Target, the CRISPR system Cms protein Csm2 from Pseudomonadota: MSYSNTNTSSSPVEWTVTLKLDPPLAGDLFSTQAERAARKCRSSKTENKSTQIRRFYDELVLWHEQVKTAPDPKAKFREIEPYLQMLRAKAAYARARKLIDENFRVLVNALLDGIKDPASLENGKLFFEAFLGFRKFLEMNEK

Starting binder, a nanobody (VHH): EVQLVESGGGLVQAGGSLRLSCVASGIDLRNGIIAWYRQPPGNERDWVATIVSERTFYADSVKGRFTVSRDNAKNTLYLQMNSLEPEDTATYYCWDVRHVIWGQGTLVTVSS

A model of the two together, with the target as the first chain:
Amino acid sequence: MSYSNTNTSSSPVEWTVTLKLDPPLAGDLFSTQAERAARKCRSSKTENKSTQIRRFYDELVLWHEQVKTAPDPKAKFREIEPYLQMLRAKAAYARARKLIDENFRVLVNALLDGIKDPASLENGKLFFEAFLGFRKFLEMNEK
Amino acid sequence: EVQLVESGGGLVQAGGSLRLSCVASGIDLRNGIIAWYRQPPGNERDWVATIVSERTFYADSVKGRFTVSRDNAKNTLYLQMNSLEPEDTATYYCWDVRHVIWGQGTLVTVSS
Repeated sequence: MSYSNTNTSSSPVEWTVTLKLDPPLAGDLFSTQAERAARKCRSSKTENKSTQIRRFYDELVLWHEQVKTAPDPKAKFREIEPYLQMLRAKAAYARARKLIDENFRVLVNALLDGIKDPASLENGKLFFEAFLGFRKFLEMNEK
Repeated sequence: EVQLVESGGGLVQAGGSLRLSCVASGIDLRNGIIAWYRQPPGNERDWVATIVSERTFYADSVKGRFTVSRDNAKNTLYLQMNSLEPEDTATYYCWDVRHVIWGQGTLVTVSS
């Protein structure tokens, strides 16, 4: 079994993004910011296929629904937060398997960095919905 | 078949008001992320306003002058535009992020 725990410059992050998901929200969070992210995370022949991207969205929706419908959403969020954060590891695994590109891995981490409570979880899910919509738009209207 | 049809555009003097409508068919606007965009003559498409559930968001250039609303019974999105200026001249489009095709748009011309 081989591990890489060293910091190397051989795989620098080309794109950085920060998502502010707690109120007050930027007015263009679900528009310009989501479109920009979609342009960075377009599908290729092998990476960022819709089925791979959808897996992350579906899990985010799952946790959002559990928190939203709980009698005490704040307590439920704290309960599920470690499992939500496992999406970082799932993204790292998908990246290692070249199923997603580095830009999408960066986006997943930026999304999870912004999710800290039930409200930011909902906004993160809505951002991801807008992101998916712009990705599909680009696929149908631009090569 | 999903279709978004914009209407209500026209010629108006600066300071005037217009209400644009976007009627959706084939898609339910109730739970969407739905937006108005505009494309000024010879320029890029600009974001104008978004409605998400009950929350509304506006570009800085239209804050306080434009109001977006939704009539769920009619599956219709509205954009109320007040205090119009020549810079608001554009073709206005409605768009739902789940549906990836722009409609025909409706032209708004604001004369000075």

The site comprised a target loop from Leu25 to Ser31, nearby helical residues including Glu35, and a largely hydrophobic helical surface from Asn123 to about Phe137. Residues were numbered sequentially along each chain, not by an antibody scheme. All structures and binding outcomes came from computer models, not measurements. Each candidate was made from the parent, the best design so far, and compared with it.

Candidate 1 changed CDR2 phenylalanine 57 to leucine. The ring had rested against the target's Leu25, Gly27 and Phe30. In predicted binding, the substitution left the candidate far inferior to the parent, with no reliable pose. Leucine kept the hydrophobicity but perhaps could not cover this loop as a flat ring did.

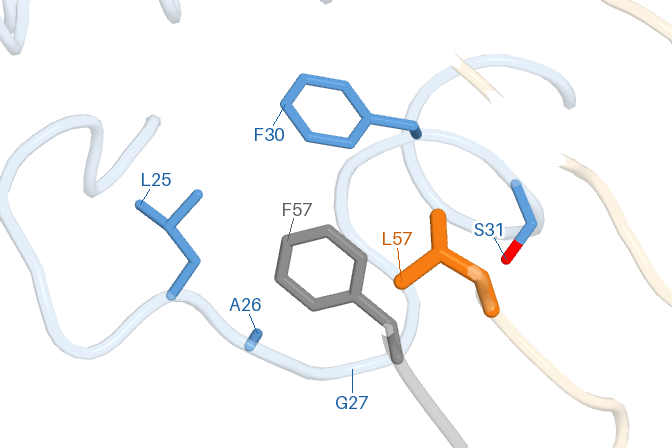
Phenylalanine 57 to leucine near target Leu25, Gly27 and Phe30, with the old side chain gray, the new one orange and target residues blue. Throughout, dashed lines are the polar contacts of just the one model drawn; the description keeps to bonds found in a majority of the models.

Candidate 2 changed CDR2 valine 52, which touched the target's Phe30 and Leu126, to tyrosine. This variant was predicted to bind much less strongly, and its placement was uncertain. The space between those two hydrophobic residues was probably too small for a phenol ring.

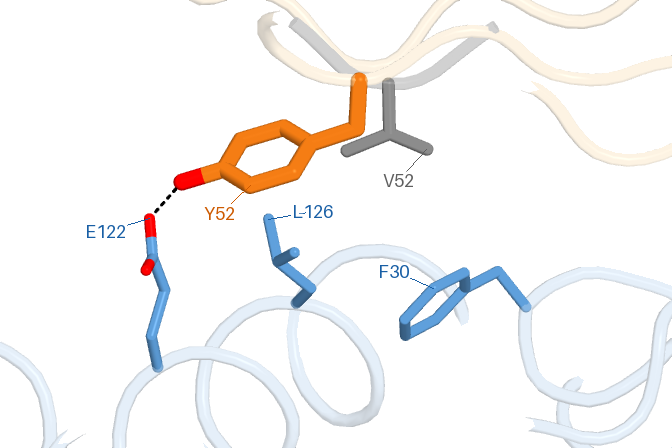
Valine 52 to tyrosine, with target Phe30, Glu122 and Leu126.

Candidate 3 combined valine 52 to leucine with two CDR3 substitutions, tryptophan 95 to asparagine and valine 100 to alanine. On the target, Val52 had met Phe30 and Leu126, Trp95 had met Phe134 and Phe137, and Val100 had met Lys136, Phe137 and Met140. Together they brought a steep decline in predicted binding and no dependable pose. With three hydrophobic contacts altered at once, the cause could not be assigned.

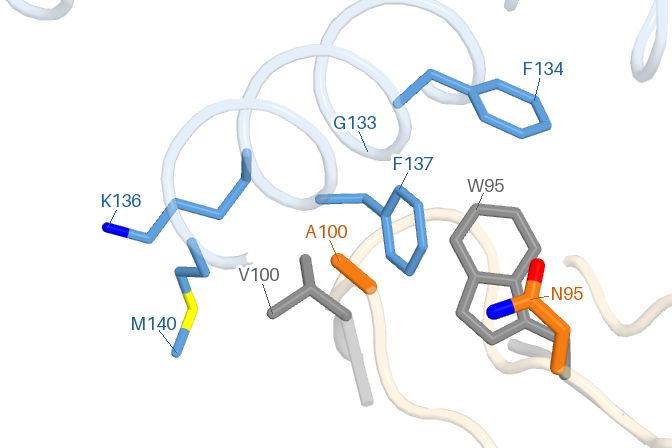
Valine 100 to alanine and tryptophan 95 to asparagine, laid onto the parent's pose near target Phe134, Lys136, Phe137 and Met140.

Candidate 4 changed CDR3 valine 97, which sat against the target's Ala130, to alanine. Modelled binding was greatly reduced, and no clear arrangement emerged. Alanine may have been too short to reach a partner that was itself so small.

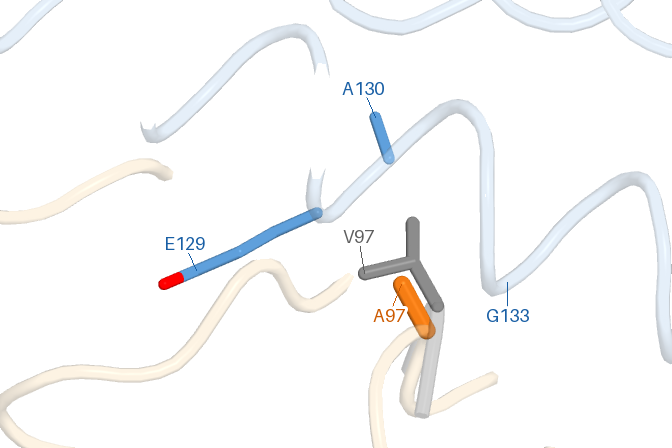
Valine 97 to alanine, with target Glu129, Ala130 and Gly133.

Candidate 5 changed CDR1 isoleucine 33 to leucine, phenylalanine 57 to leucine and valine 97 to histidine. Ile33 had contacted the target's Leu126 and Ala130, Phe57 the target loop, and Val97 the same Ala130. The set was predicted to make a far poorer binder than the parent and gave no trustworthy pose. Leu57 had already been costly alone, so little could be learned about the other two.

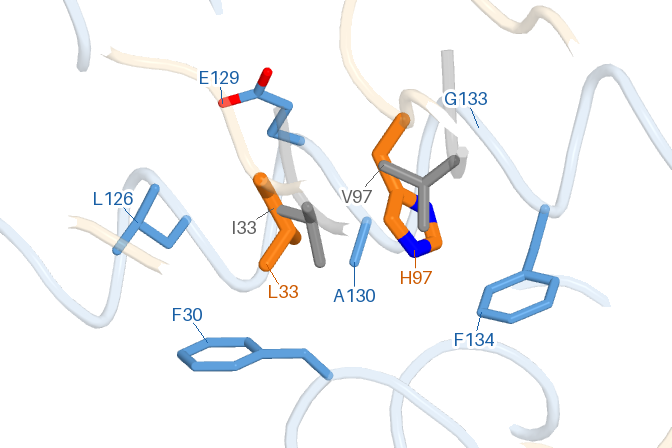
Valine 97 to histidine and isoleucine 33 to leucine, near target Phe30, Leu126, Ala130 and Phe134.

Candidate 6 changed CDR2 arginine 55 to asparagine and tryptophan 95 to phenylalanine. Arg55 had hydrogen-bonded to the target's Asn123, while Trp95 lay on its Phe134 and Phe137. The variant was expected to bind far more weakly, and its position was unresolved. The shorter asparagine might have missed the hydrogen bond, but neither substitution was tested alone.

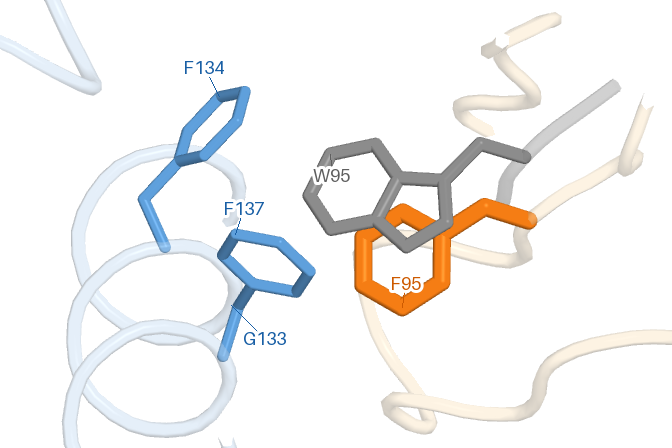
Tryptophan 95 to phenylalanine, with target Gly133, Phe134 and Phe137.

Candidate 7 changed CDR2 serine 53, which had no consistent target contact, to arginine. The result was a large drop in predicted binding, without a credible pose. The contacts did not explain this, though a long, charged side chain could have disturbed the CDR2 loop.

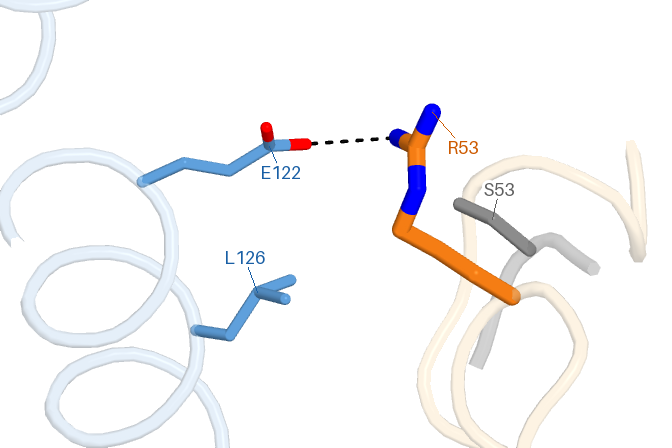
Serine 53 to arginine, with target Glu122 and Leu126.

Candidate 8 changed valine 97, the neighbor of the target's Ala130, to serine. Computed binding was reduced, though less severely than with alanine, and the pose was uncertain. Both replacements removed branched hydrophobic bulk, the likely common cost. Why serine fared less badly was unclear.

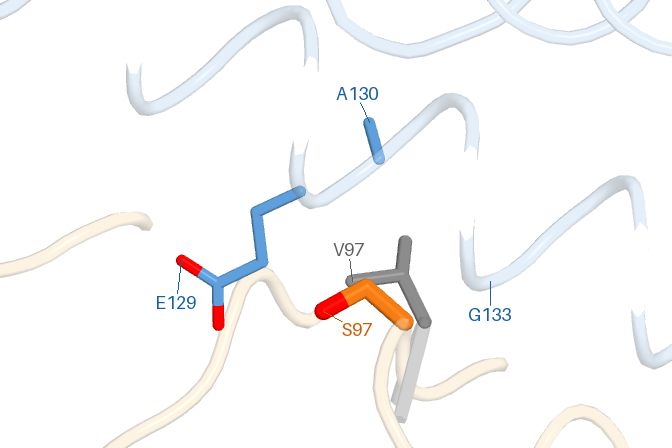
Valine 97 to serine, with target Glu129, Ala130 and Gly133.

Candidate 9 changed only valine 52 to leucine, at the contact with the target's Phe30 and Leu126. The candidate was modelled as far inferior to the parent and had no settled pose. As with tyrosine, the larger side chain probably crowded a tight space. This substitution alone could have accounted for candidate 3.

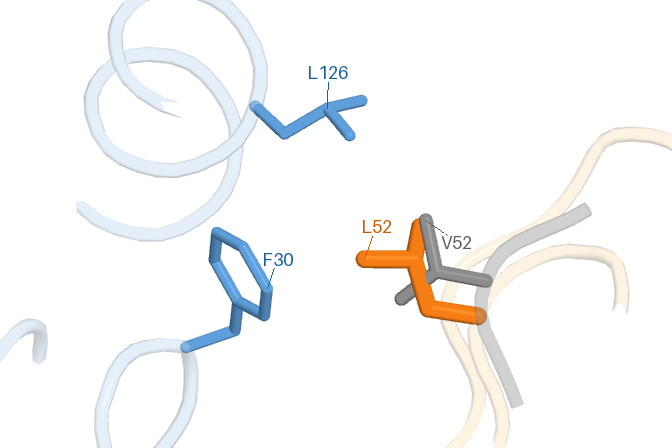
Valine 52 to leucine, with target Phe30 and Leu126.

Candidate 10 changed valine 100 to proline, where the valine had touched the target's Lys136, Phe137 and Met140. The variant was predicted to bind more strongly and became the parent. Pro100 kept the Lys136 and Phe137 contacts, while the binder's Ile101 took over Met140. Proline may have stiffened CDR3 while still presenting a compact nonpolar surface to the helix.

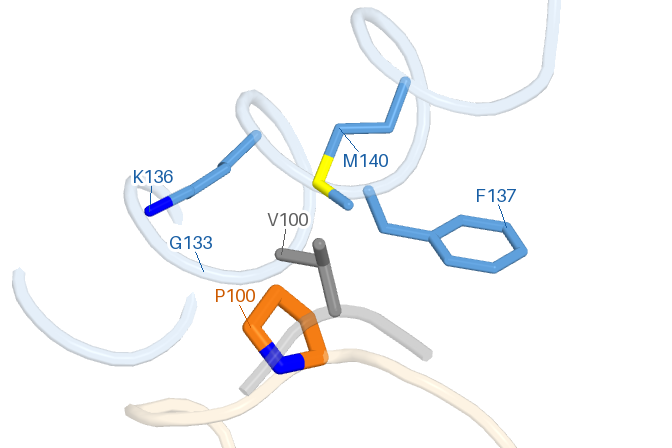
Valine 100 to proline, with target Gly133, Lys136, Phe137 and Met140.

Candidate 11 changed isoleucine 33 to methionine, CDR1 isoleucine 34 to histidine and tryptophan 95 to glycine. In this parent, Ile33 touched only the target's Leu126, Ile34 had no steady contact, and Trp95 lay on the target's Phe134 and Phe137. The trio gave a large improvement in predicted binding and was carried forward. Met33 reached the target's Phe30, Leu126 and Ala130, while His34 and Gly95 made no lasting contact. The binder's Val97 gained the target's Phe134, and its Arg98 settled against the target's Glu129 in a salt bridge, although Ile101 lost Met140. Flexible methionine may have filled the hydrophobic patch better, and removing the ring at 95 may have let CDR3 reseat. No substitution could be credited individually.

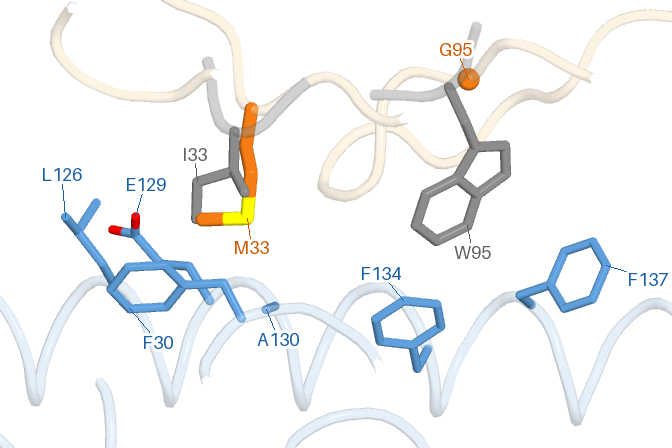
Isoleucine 33 to methionine and tryptophan 95 to glycine, near target Phe30, Leu126, Ala130, Phe134 and Phe137.

Candidate 12 changed phenylalanine 57, still against the target's Leu25, Gly27 and Phe30, to tyrosine. Predicted binding was sharply reduced, with no reliable placement. A ring alone was apparently insufficient, and the added hydroxyl may have lacked room or a polar partner.

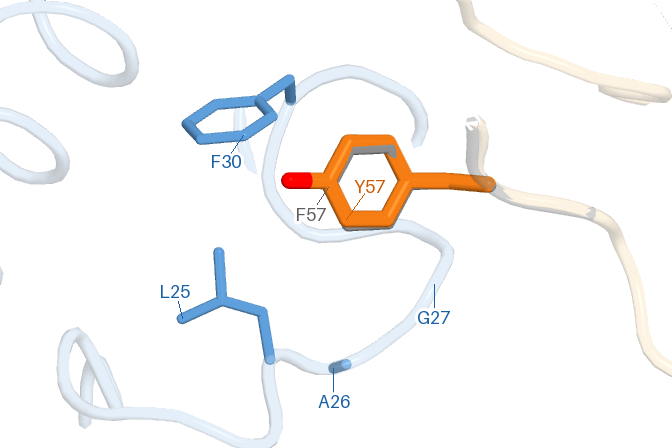
Phenylalanine 57 to tyrosine, laid onto the parent's pose beside target Leu25, Ala26, Gly27 and Phe30.

Candidate 13 changed arginine 55 to leucine and CDR3 arginine 98 to lysine. These had provided the hydrogen bond to the target's Asn123 and the salt bridge to its Glu129, respectively. The pair made the binder far inferior to the parent in predicted affinity and left the pose undefined. Leucine's side chain could not hydrogen-bond, and lysine kept the charge but lacked arginine's broad guanidinium group. Either might have mattered.

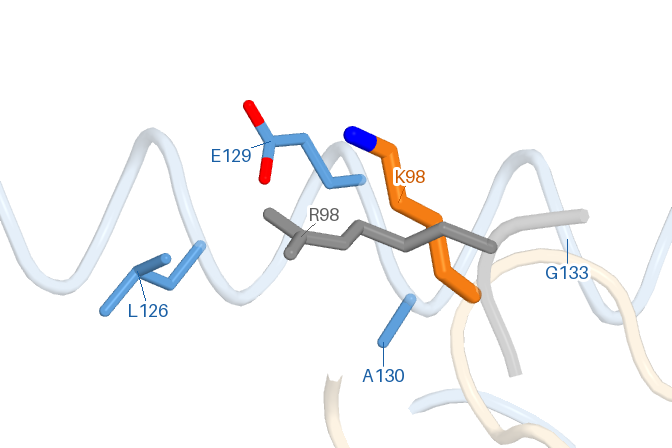
Arginine 98 to lysine, with target Leu126, Glu129, Ala130 and Gly133.

Candidate 14 changed phenylalanine 57 to methionine and arginine 98 to lysine, altering the contacts with the target loop and with target Glu129. The variant was expected to bind much less strongly and had no convincing pose. This fitted a preference for phenylalanine at 57, but Lys98 could also have been responsible.

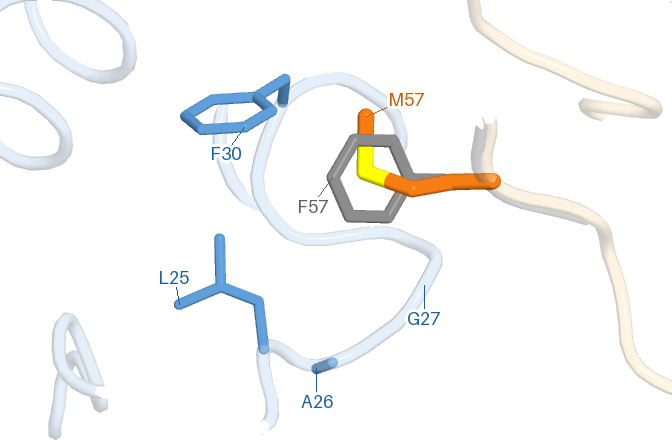
Phenylalanine 57 to methionine, laid onto the parent's pose beside target Leu25, Ala26, Gly27 and Phe30.

Candidate 15 changed CDR1 aspartate 28 to serine and CDR2 threonine 50 to serine. The binder's Asp28 had no stable contact, and Thr50 only grazed the target's Ser31. The pair improved predicted binding and was kept. Ser28 still made no steady contact and Ser50 still only brushed Ser31, so the contacts did not explain the gain.

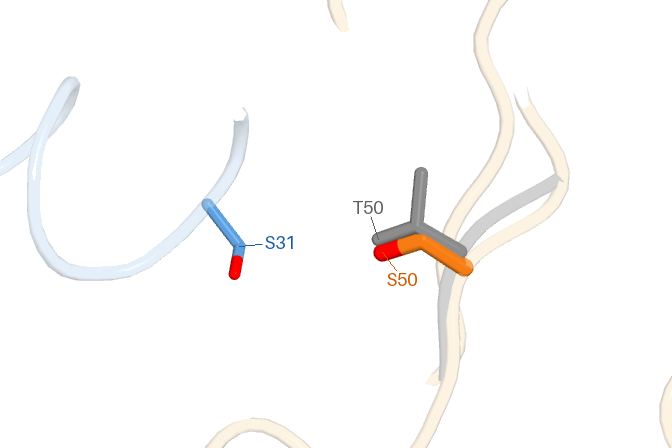
Threonine 50 to serine, with target Ser31.

Candidate 15 was the best design overall, with a confidently modelled interface and predicted binding far better than at the start. It carried Ser28, Met33, His34, Ser50, Gly95 and Pro100.

Final sequence: EVQLVESGGGLVQAGGSLRLSCVASGISLRNGMHAWYRQPPGNERDWVASIVSERTFYADSVKGRFTVSRDNAKNTLYLQMNSLEPEDTATYYCGDVRHPIWGQGTLVTVSS

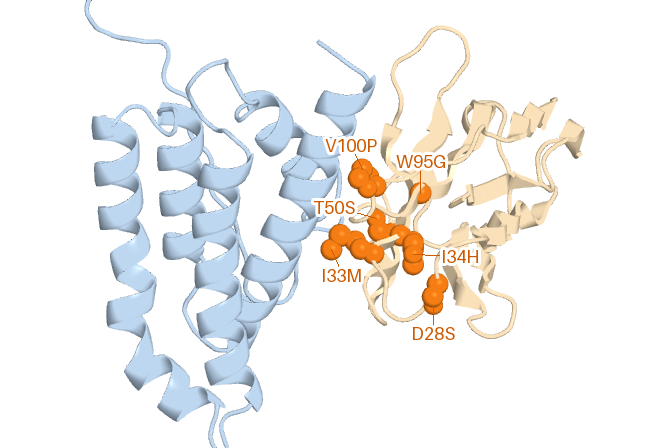
The final complex, with the target pale blue, the binder pale orange and side chains that differ from the start as orange spheres.

For this target, the predictions favored closely fitted hydrophobic side chains. The binder's Phe57 covered the target's Leu25, Gly27 and Phe30, with compact Val52 also on Phe30. Along the target helix, Met33 met Leu126 and Ala130, branched Val97 met Ala130 and Phe134, and Pro100 met Gly133, Lys136 and Phe137. A large ring at binder position 95 was dispensable, at least alongside Met33 and His34.

The favored design also held three arginines at polar partners: Arg45 at the target's Glu35, Arg55 at its Asn123 and Arg98 at its Glu129. Arg55 and Arg98 were replaced only in combinations, so their individual worth remained uncertain. The framework's Arg45, Trp47 and Trp102 were never varied. Trp47 lay on the target's Gly27, Asp28 and Ser31, hydrogen-bonding to the last, and Trp102 lay on its Phe137.

The predictions argued against enlarging binder position 52, shrinking 97, placing arginine at 53, or exchanging Phe57 even for leucine or tyrosine.